# Designing a minibinder against a bacterial DUF3127 protein

The target is a bacterial DUF3127 domain-containing protein, and the sequence here may be just one domain of it.

Target sequence: MSNKFETTGTLKAIMDTQQISDRFRKREFALEIADGNYPQMVKFQLVQDKCELLDTFKVGDELKVHFNLKGREYTRRDTGATDYFTNIEAWRLEAAGNGAAAGDGMNQDFGPGPDDYDQRGPADDDPPF

The site lay mostly on beta strands and was approached by a 63-residue minibinder using two helices.

Starting binder: EEEEEEEEEEDFENEEARQLLFTAKSWLEDQAEKGMSEKEVKDIYRDIVREIKKKVRAEKKKQ

This is the structural model for those sequences.
Amino acid sequence: MSNKFETTGTLKAIMDTQQISDRFRKREFALEIADGNYPQMVKFQLVQDKCELLDTFKVGDELKVHFNLKGREYTRRDTGATDYFTNIEAWRLEAAGNGAAAGDGMNQDFGPGPDDYDQRGPADDDPPF
Amino acid sequence: EEEEEEEEEEDFENEEARQLLFTAKSWLEDQAEKGMSEKEVKDIYRDIVREIKKKVRAEKKKQ
């Protein structure tokens, strides 16, 4: 209910895991999200064990990504101005390519001709070897 | 007489370092909500800050 979101898109880039210290690592990936006429290229972050979630996917895969919006207000020391960091942190990835014809499983595209199953008289003289 | 003020996020001039610190803080806040002790949180954070500072110093000395 709170800060849990999901989206689908195509895995566009996979970046290497960065080991920041002995006890902290992160990894990033880019997702192409279709939204209207202009796709959005969005970078997501994974931390710690979640870095391994990408190991079973490759560029080009369609994913469903579950994520949180992470943010922090801070004051810039050089100017005193208030600024904001925002990260999109993924915590679950799933394959999302449902090729099933979306609820309309009726296939009328069997239109070209009824099984032009031309079994011509078997000119097949012997079993192939 | 070094006054240890709480300014662990002073690497503001290096945007990459600031992004790393923010990511670490965010993760540690989640761990604290899940029960990680305040001492462990601070210890991990300090370790991360140390590693980032080393990287920043090493880049400056390559001149």
């Amino acid at each position: 209910m709170s800060n849990k979101f999901e989206t689908t898109g195509t895995l566009k880039a996979i970046m290497d895991t960065q080991q920041i210290s002995d006890r902290f690592r992160k990894r990033e990936f880019a997702l192409e999200i279709a939204d209207g006429n202009y796709p959005q290229m969005v970078k997501f972050q994974l931390v710690q064990d979640k870095c391994e979630l990408l190991d079973t996917f490759k560029v080009g895969d369609e994913l469903k990504v579950h994520f949180n919006l992470k943010g922090r207000e801070y004051t810039r020391r050089d100017t005193g101005a208030t600024d904001y960091f925002t990260n999109i942190e993924a915590w679950r990835l799933e394959a999302a390519g449902n090729g099933a014809a979306a609820g309309d499983g009726m296939n009328q595209d069997f239109g070209p001709g009824p099984d032009d199953y031309d079994q011509r008289g078997p000119a097949d003289d012997d079993p192939p070897f | 007489e070094e006054e240890e003020e709480e300014e662990e996020e002073e690497d503001f001039e290096n945007e990459e370092a600031r992004q790393l610190l923010f990511t670490a803080k965010s993760w540690l806040e989640d761990q604290a909500e899940k029960g990680m002790s305040e001492k462990e949180v601070k210890d991990i954070y300090r370790d991360i800050v140390r590693e980032i500072k080393k990287k920043v110093r090493a880049e400056k000395k390559k001149q």

Every structure and every verdict on binding below came from computation, with no experimental data behind it.

At the start, the binder's first helix lay across the target's Phe24, Arg72, Tyr74 and Phe85. Its second helix met the target's turn around Ser21 and Arg23. Each trial was compared with the parent, meaning the best design up to that point.

## The first helix and the target's strands

Trial 1 combined A24I and S26M, and we'd expect weaker binding than the parent's. Binder Ile24 rested against target Phe24, as alanine had. Binder Met26 reached target Lys70, Gly71 and Phe85, while binder Phe22 lost target Gly71 and Asn87 and picked up Tyr74. The extra bulk may have fitted poorly, but neither change was tested alone.

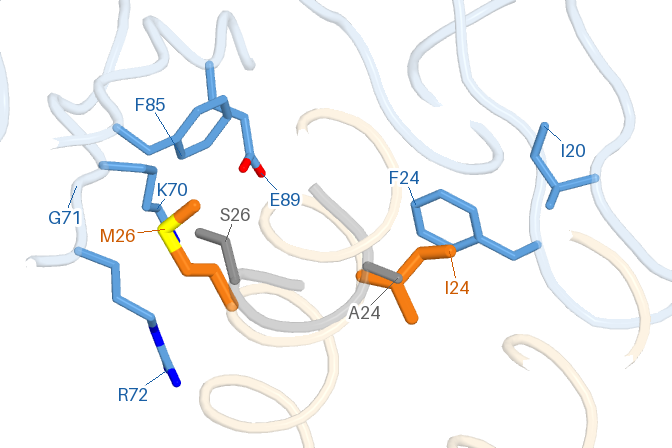
S26M and A24I near target Phe24, Lys70, Gly71 and Phe85, with old side chains gray, new ones orange and target residues blue. Here and below, any dashes link polar atoms that lie close in one sampled model; the discussion ignores those that don't recur across predictions.

Trial 2, with T23L, W27Y and E51N, was expected to leave the complex about as strong. Binder position 23 traded hydrogen bonds to target Gln45 and Asn87 for packing against Lys26 and Val47. Binder Tyr27 lost target Val47 but gained a hydrogen bond to Gln48, and binder Asn51 stayed against target Ser21. Gains and losses perhaps cancelled, and the parent stayed.

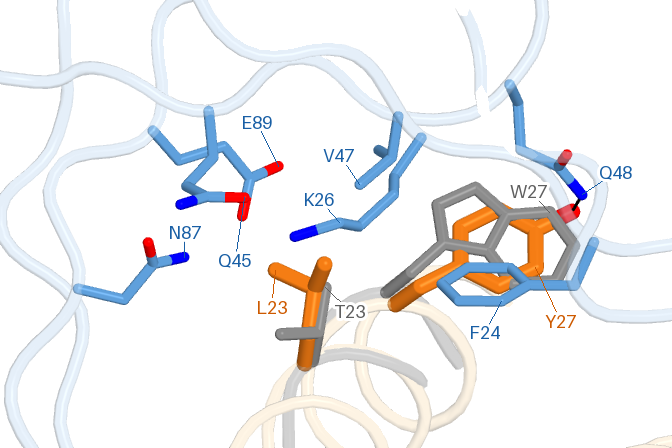
T23L and W27Y with target Phe24, Lys26, Gln45, Val47, Gln48 and Asn87.

In trial 3, A24F, K25Q and I48S hurt predicted binding badly, leaving no reliable pose. Binder Ala24 and Ile48 had both touched target Phe24, and binder Lys25 had lain along target Arg72. Crowding the target's ring on one side while stripping its hydrophobic cover on the other could explain the loss.

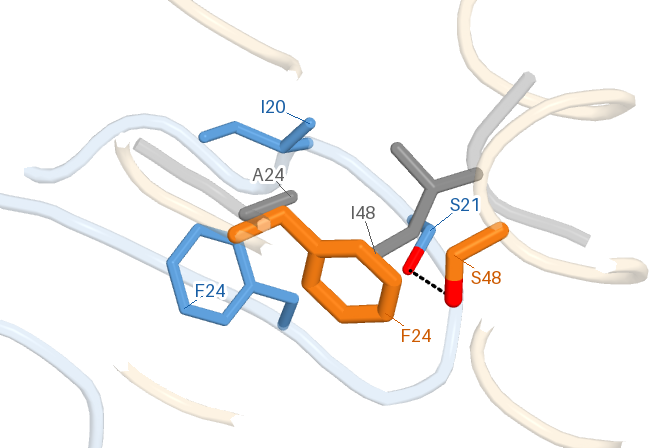
I48S and A24F beside target Ile20, Ser21 and Phe24.

## The second helix and the interface edges

For trial 4's D47L variant, we'd expect weaker binding. Binder Asp47 had only grazed target Ser21, Asp22 and Arg23, and leucine made no lasting contact there. This turn offers polar groups and charges, so a hydrocarbon side chain probably had little to gain.

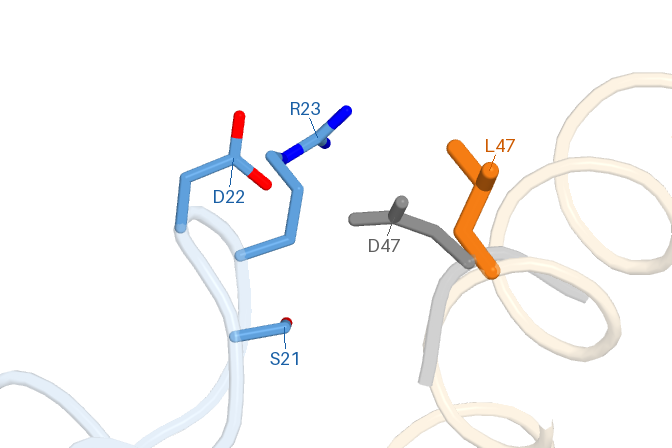
D47L next to target Ser21, Asp22 and Arg23.

Trial 5, F12V, was expected to leave binding essentially unchanged and was not kept. Neither side chain at this binder loop position held a steady contact with the target.

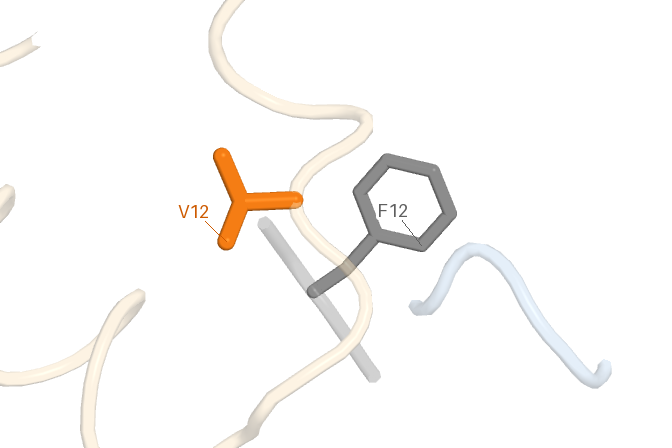
F12V, with the old binder laid onto the new pose and no target residue near enough to draw.

Trial 6 paired F12D with I44N and hurt predicted binding. Binder position 12 again stayed clear of the target. Binder Ile44 had packed against target Arg23, whereas Asn44 hydrogen-bonded to it, and binder Asp43 lost its salt bridge to that arginine. The new bond may have been poor compensation, though the added loop charge could also have mattered.

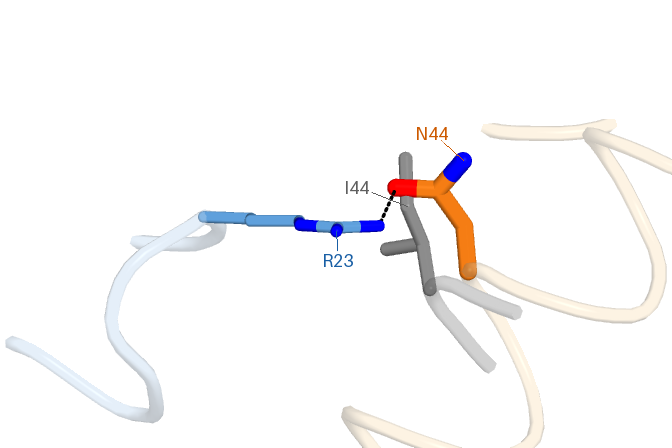
I44N beside target Arg23.

With E29Q in trial 7, we'd expect binding on par with the parent's, which was retained. Binder position 29 lost its salt bridge to target Arg72, while binder Asp11 gained a hydrogen bond to the backbone of target Arg77. The bridge was apparently dispensable, or its loss was offset.

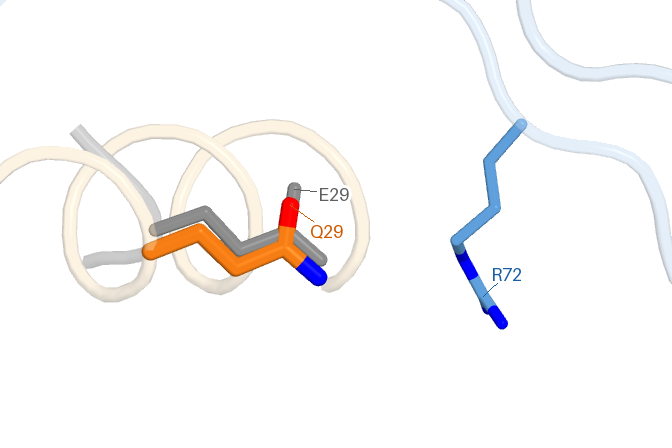
E29Q beside target Arg72.

Trial 8, with E7R, I48V and I52F, was expected to weaken the complex. Binder position 7 stayed off the target, Val48 touched target Ile20 as well as Phe24, and binder Phe52 lost isoleucine's faint contact with target Ile20. The bridge from binder Asp43 to target Arg23 disappeared, so repacking may have unsettled the second helix.

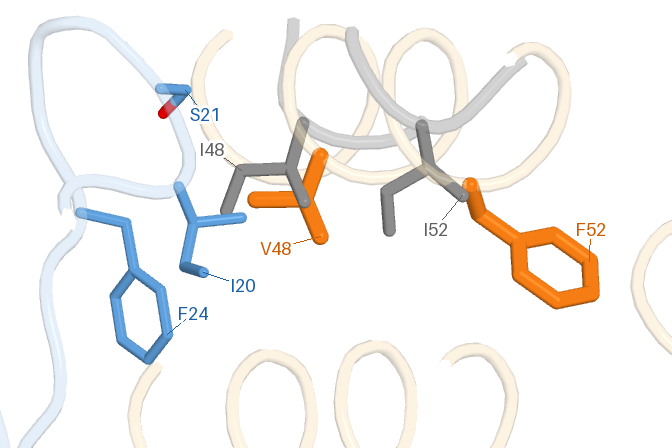
I48V and I52F near target Ile20, Ser21 and Phe24.

## The aromatic patch and the Arg23 turn

In trial 9, R18Q, F22S and I48F hurt predicted binding severely. Binder Phe22 had spread over target Lys70, Gly71, Arg72, Phe85, Thr86 and Asn87, but serine reached only Arg72 and Phe85. Binder Gln18 lost arginine's hydrogen bond and packing with target Tyr74. Binder Phe48 added target Ile20, while binder Asp43 again lost its salt bridge. Removing the broad ring at 22 is a plausible cause, though it was not isolated.

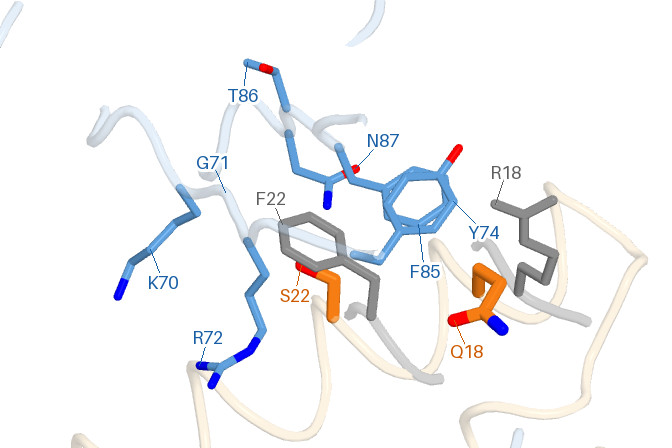
F22S and R18Q against target Lys70, Gly71, Arg72, Tyr74, Phe85 and Asn87.

For trial 10's D47L and E51Q, we'd expect far weaker binding, and no dependable pose emerged. Binder Glu51 had rested on target Ser21. Since D47L alone had cost less, removing both acids near the Arg23 turn seemed to compound the damage.

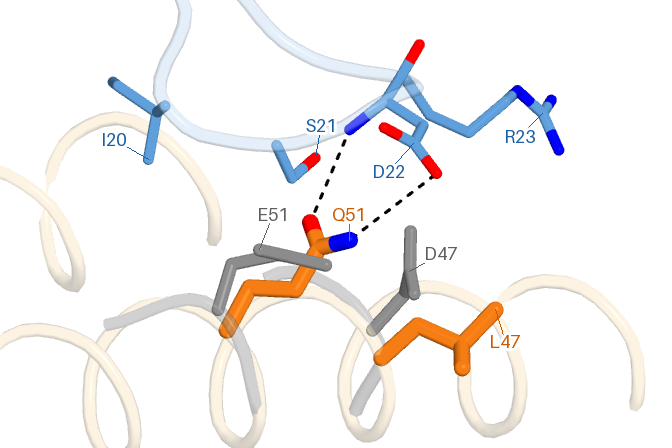
E51Q and D47L near target Ile20, Ser21, Asp22 and Arg23.

Trial 11, E10Q with S26N, was expected to strengthen the complex, and it became the parent. Binder position 10 had no steady contact either way. Binder Ser26 had only brushed target Arg72, but the longer Asn26 hydrogen-bonded to it, a likely source of the gain because an amide oxygen suits arginine's donors. Binder Phe22 also shifted toward target Tyr74, as it had in trials that did not improve.

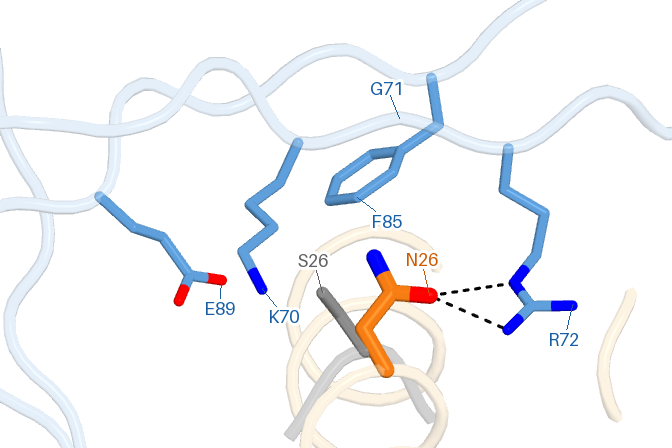
S26N among target Lys70, Gly71, Arg72, Phe85 and Glu89.

In trial 12, D47E helped predicted binding and was carried forward. Binder Asp47 had hardly reached target Ser21. Glutamate hydrogen-bonded to that serine and to the backbone of target Asp22 and Arg23, and formed a salt bridge with Arg23. One extra methylene apparently brought the carboxylate within reach of these partners, outweighing the nearby negative charge of target Asp22.

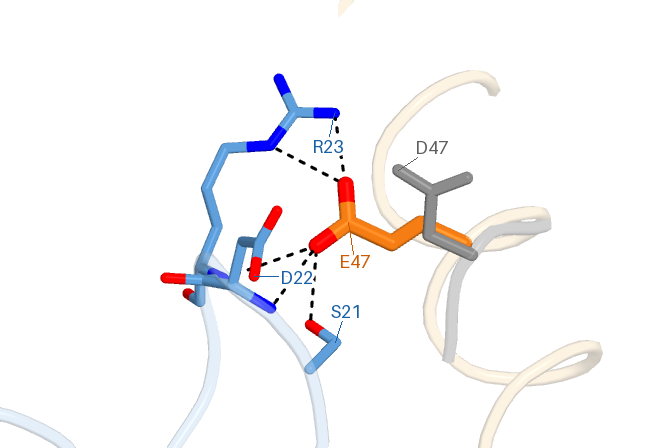
D47E with target Ser21, Asp22 and Arg23.

## Around Arg72 and the neighbouring contacts

With R18P, N26T and K55R in trial 13, we'd expect much weaker binding than the parent's. The pose shifted. Binder Pro18 touched target Phe85 instead of Tyr74, and binder Thr26 packed on target Lys70, giving up the hydrogen bond to Arg72. Binder Arg55 gained a bond to the backbone of target Gln19. Proline lacks a backbone NH, so it may also have distorted the helix.

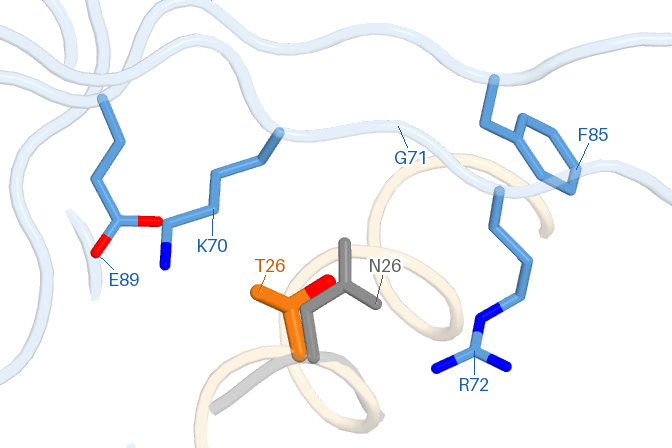
N26T near target Lys70, Gly71, Arg72 and Phe85.

Trial 14, E16D with E29R, was expected to weaken the complex greatly. Binder Asp16 lost a marginal contact with target Gln18, and binder Arg29 put a positive charge beside target Arg72 in place of the salt bridge. Glutamine had been tolerated at 29, so repulsion is a likelier explanation than the missing bridge.

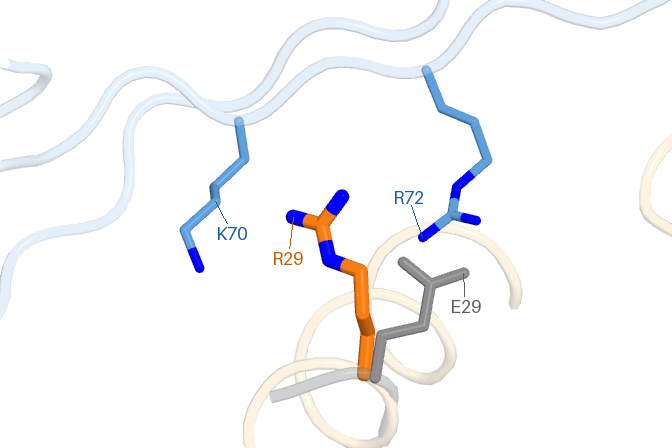
E29R near target Lys70 and Arg72.

In trial 15, E29S and E47R hurt predicted binding sharply. Binder Ser29 no longer reached target Arg72. Binder Arg47 formed a salt bridge with target Asp22 but gave up glutamate's bonds to the turn, and binder Asp43 lost target Arg23 as well. Given trials 7 and 12, the charge reversal at 47 was the stronger suspect.

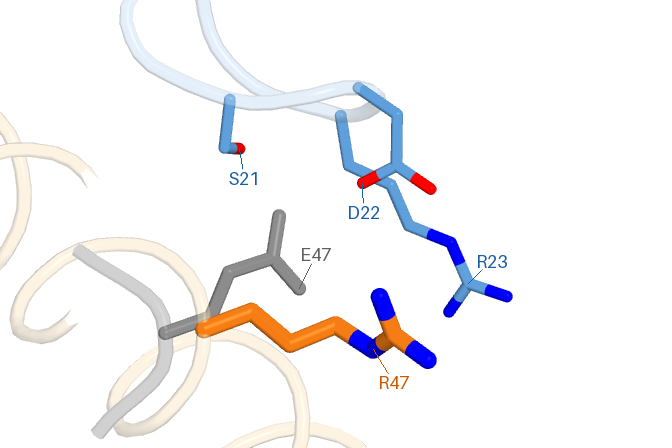
E47R with target Ser21, Asp22 and Arg23.

For trial 16's L20I, E29D and Y45F, we'd expect stronger binding, and this variant became the parent. Binder Ile20 kept target Ile20 but released Lys26, which binder Thr23 then touched. Binder Asp29 preserved the bridge to target Arg72, and binder position 45 stayed off the target. Hydrogen bonds appeared from binder Glu16 to target Gln18 and from binder Gln19 to target Asn87, while binder Glu47 lost its bond to the backbone of target Arg23. The helix may have settled better, but no single change could take the credit.

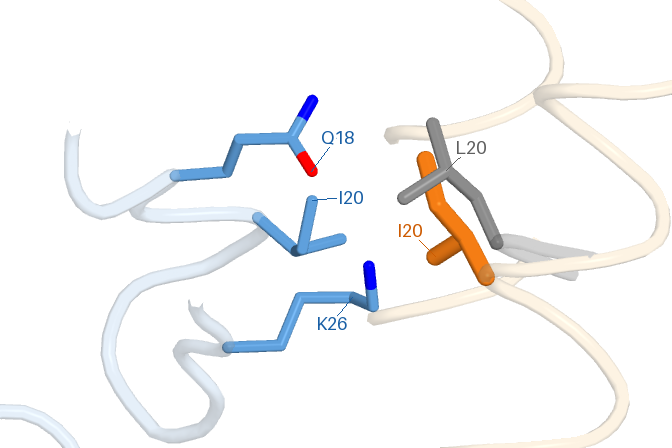
L20I beside target Gln18, Ile20 and Lys26.

Trial 17, F22R with E47F, was expected to weaken the complex drastically and gave no convincing pose. Binder Phe22 had packed against target Arg72, Tyr74 and Phe85, and binder Glu47 had held the turn. Putting a positive charge beside target Arg72 and a nonpolar ring at the polar turn probably mismatched both patches.

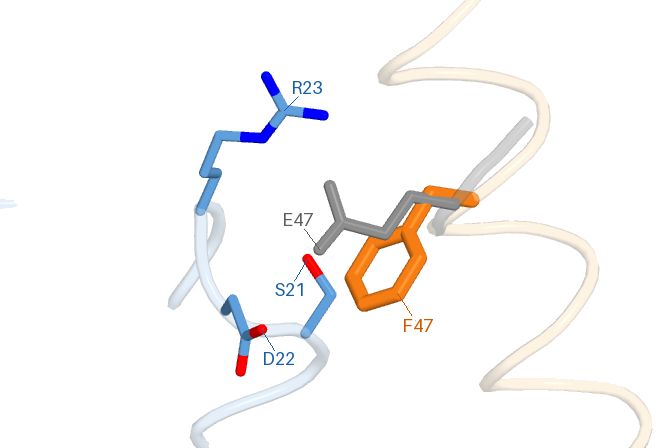
E47F near target Ser21, Asp22 and Arg23, with the variant laid onto the earlier design's pose.

In trial 18, E16N, D30F and K34V hurt predicted binding heavily, again without a trustworthy pose. Binder Glu16 had hydrogen-bonded to target Gln18, but binder Asp30 and Lys34 had no steady target contacts in the parent. The contacts did not explain so large a loss.

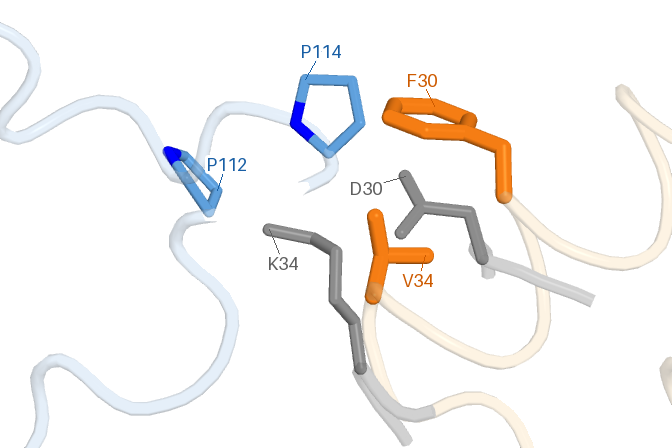
D30F and K34V with target Pro112 and Pro114, the variant laid onto the earlier design's pose.

## The whole interface

The best design came from trial 16 and carried E10Q, L20I, S26N, E29D, Y45F and D47E. Its interface was modelled with confidence, and its predicted binding was far better than the starting binder's.

Final binder: EEEEEEEEEQDFENEEARQILFTAKNWLDDQAEKGMSEKEVKDIFREIVREIKKKVRAEKKKQ

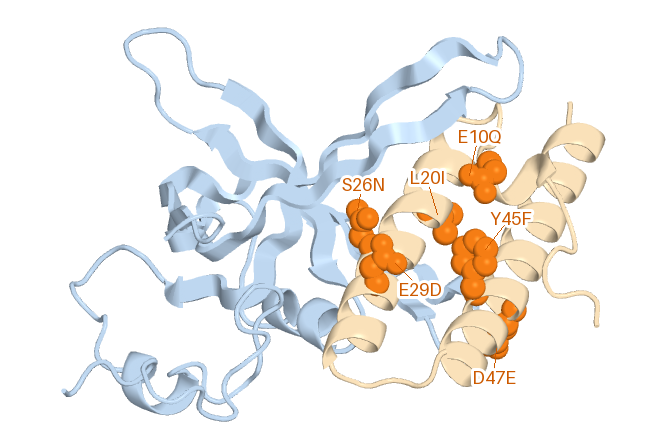
The whole final complex, with the target pale blue, the binder pale orange and side chains that differ from the start as orange spheres.

The predictions favored an aromatic ring at binder position 22, against target Arg72, Tyr74 and Phe85, with binder Arg18 also on Tyr74. Around target Phe24, they favored keeping the binder's small Ala24, aromatic Trp27 and aliphatic Ile48, with binder Ile20 against target Ile20. Most of these preferences rested on combined changes, so they remained tentative.

The target's arginines were best met with oxygen-bearing side chains. For target Arg72, that meant an amide at binder position 26 and an acid, or at least a neutral amide, at 29. For the target's Arg23 turn, it meant glutamate at binder position 47, the only gain traced to a single change, supported by binder Asp43 and the hydrophobic Ile44.

The predictions disfavored variants with positive charges at binder positions 22, 29 or 47, nonpolar side chains at 47, extra bulk at 24, proline at 18, or serine at 22 or 48.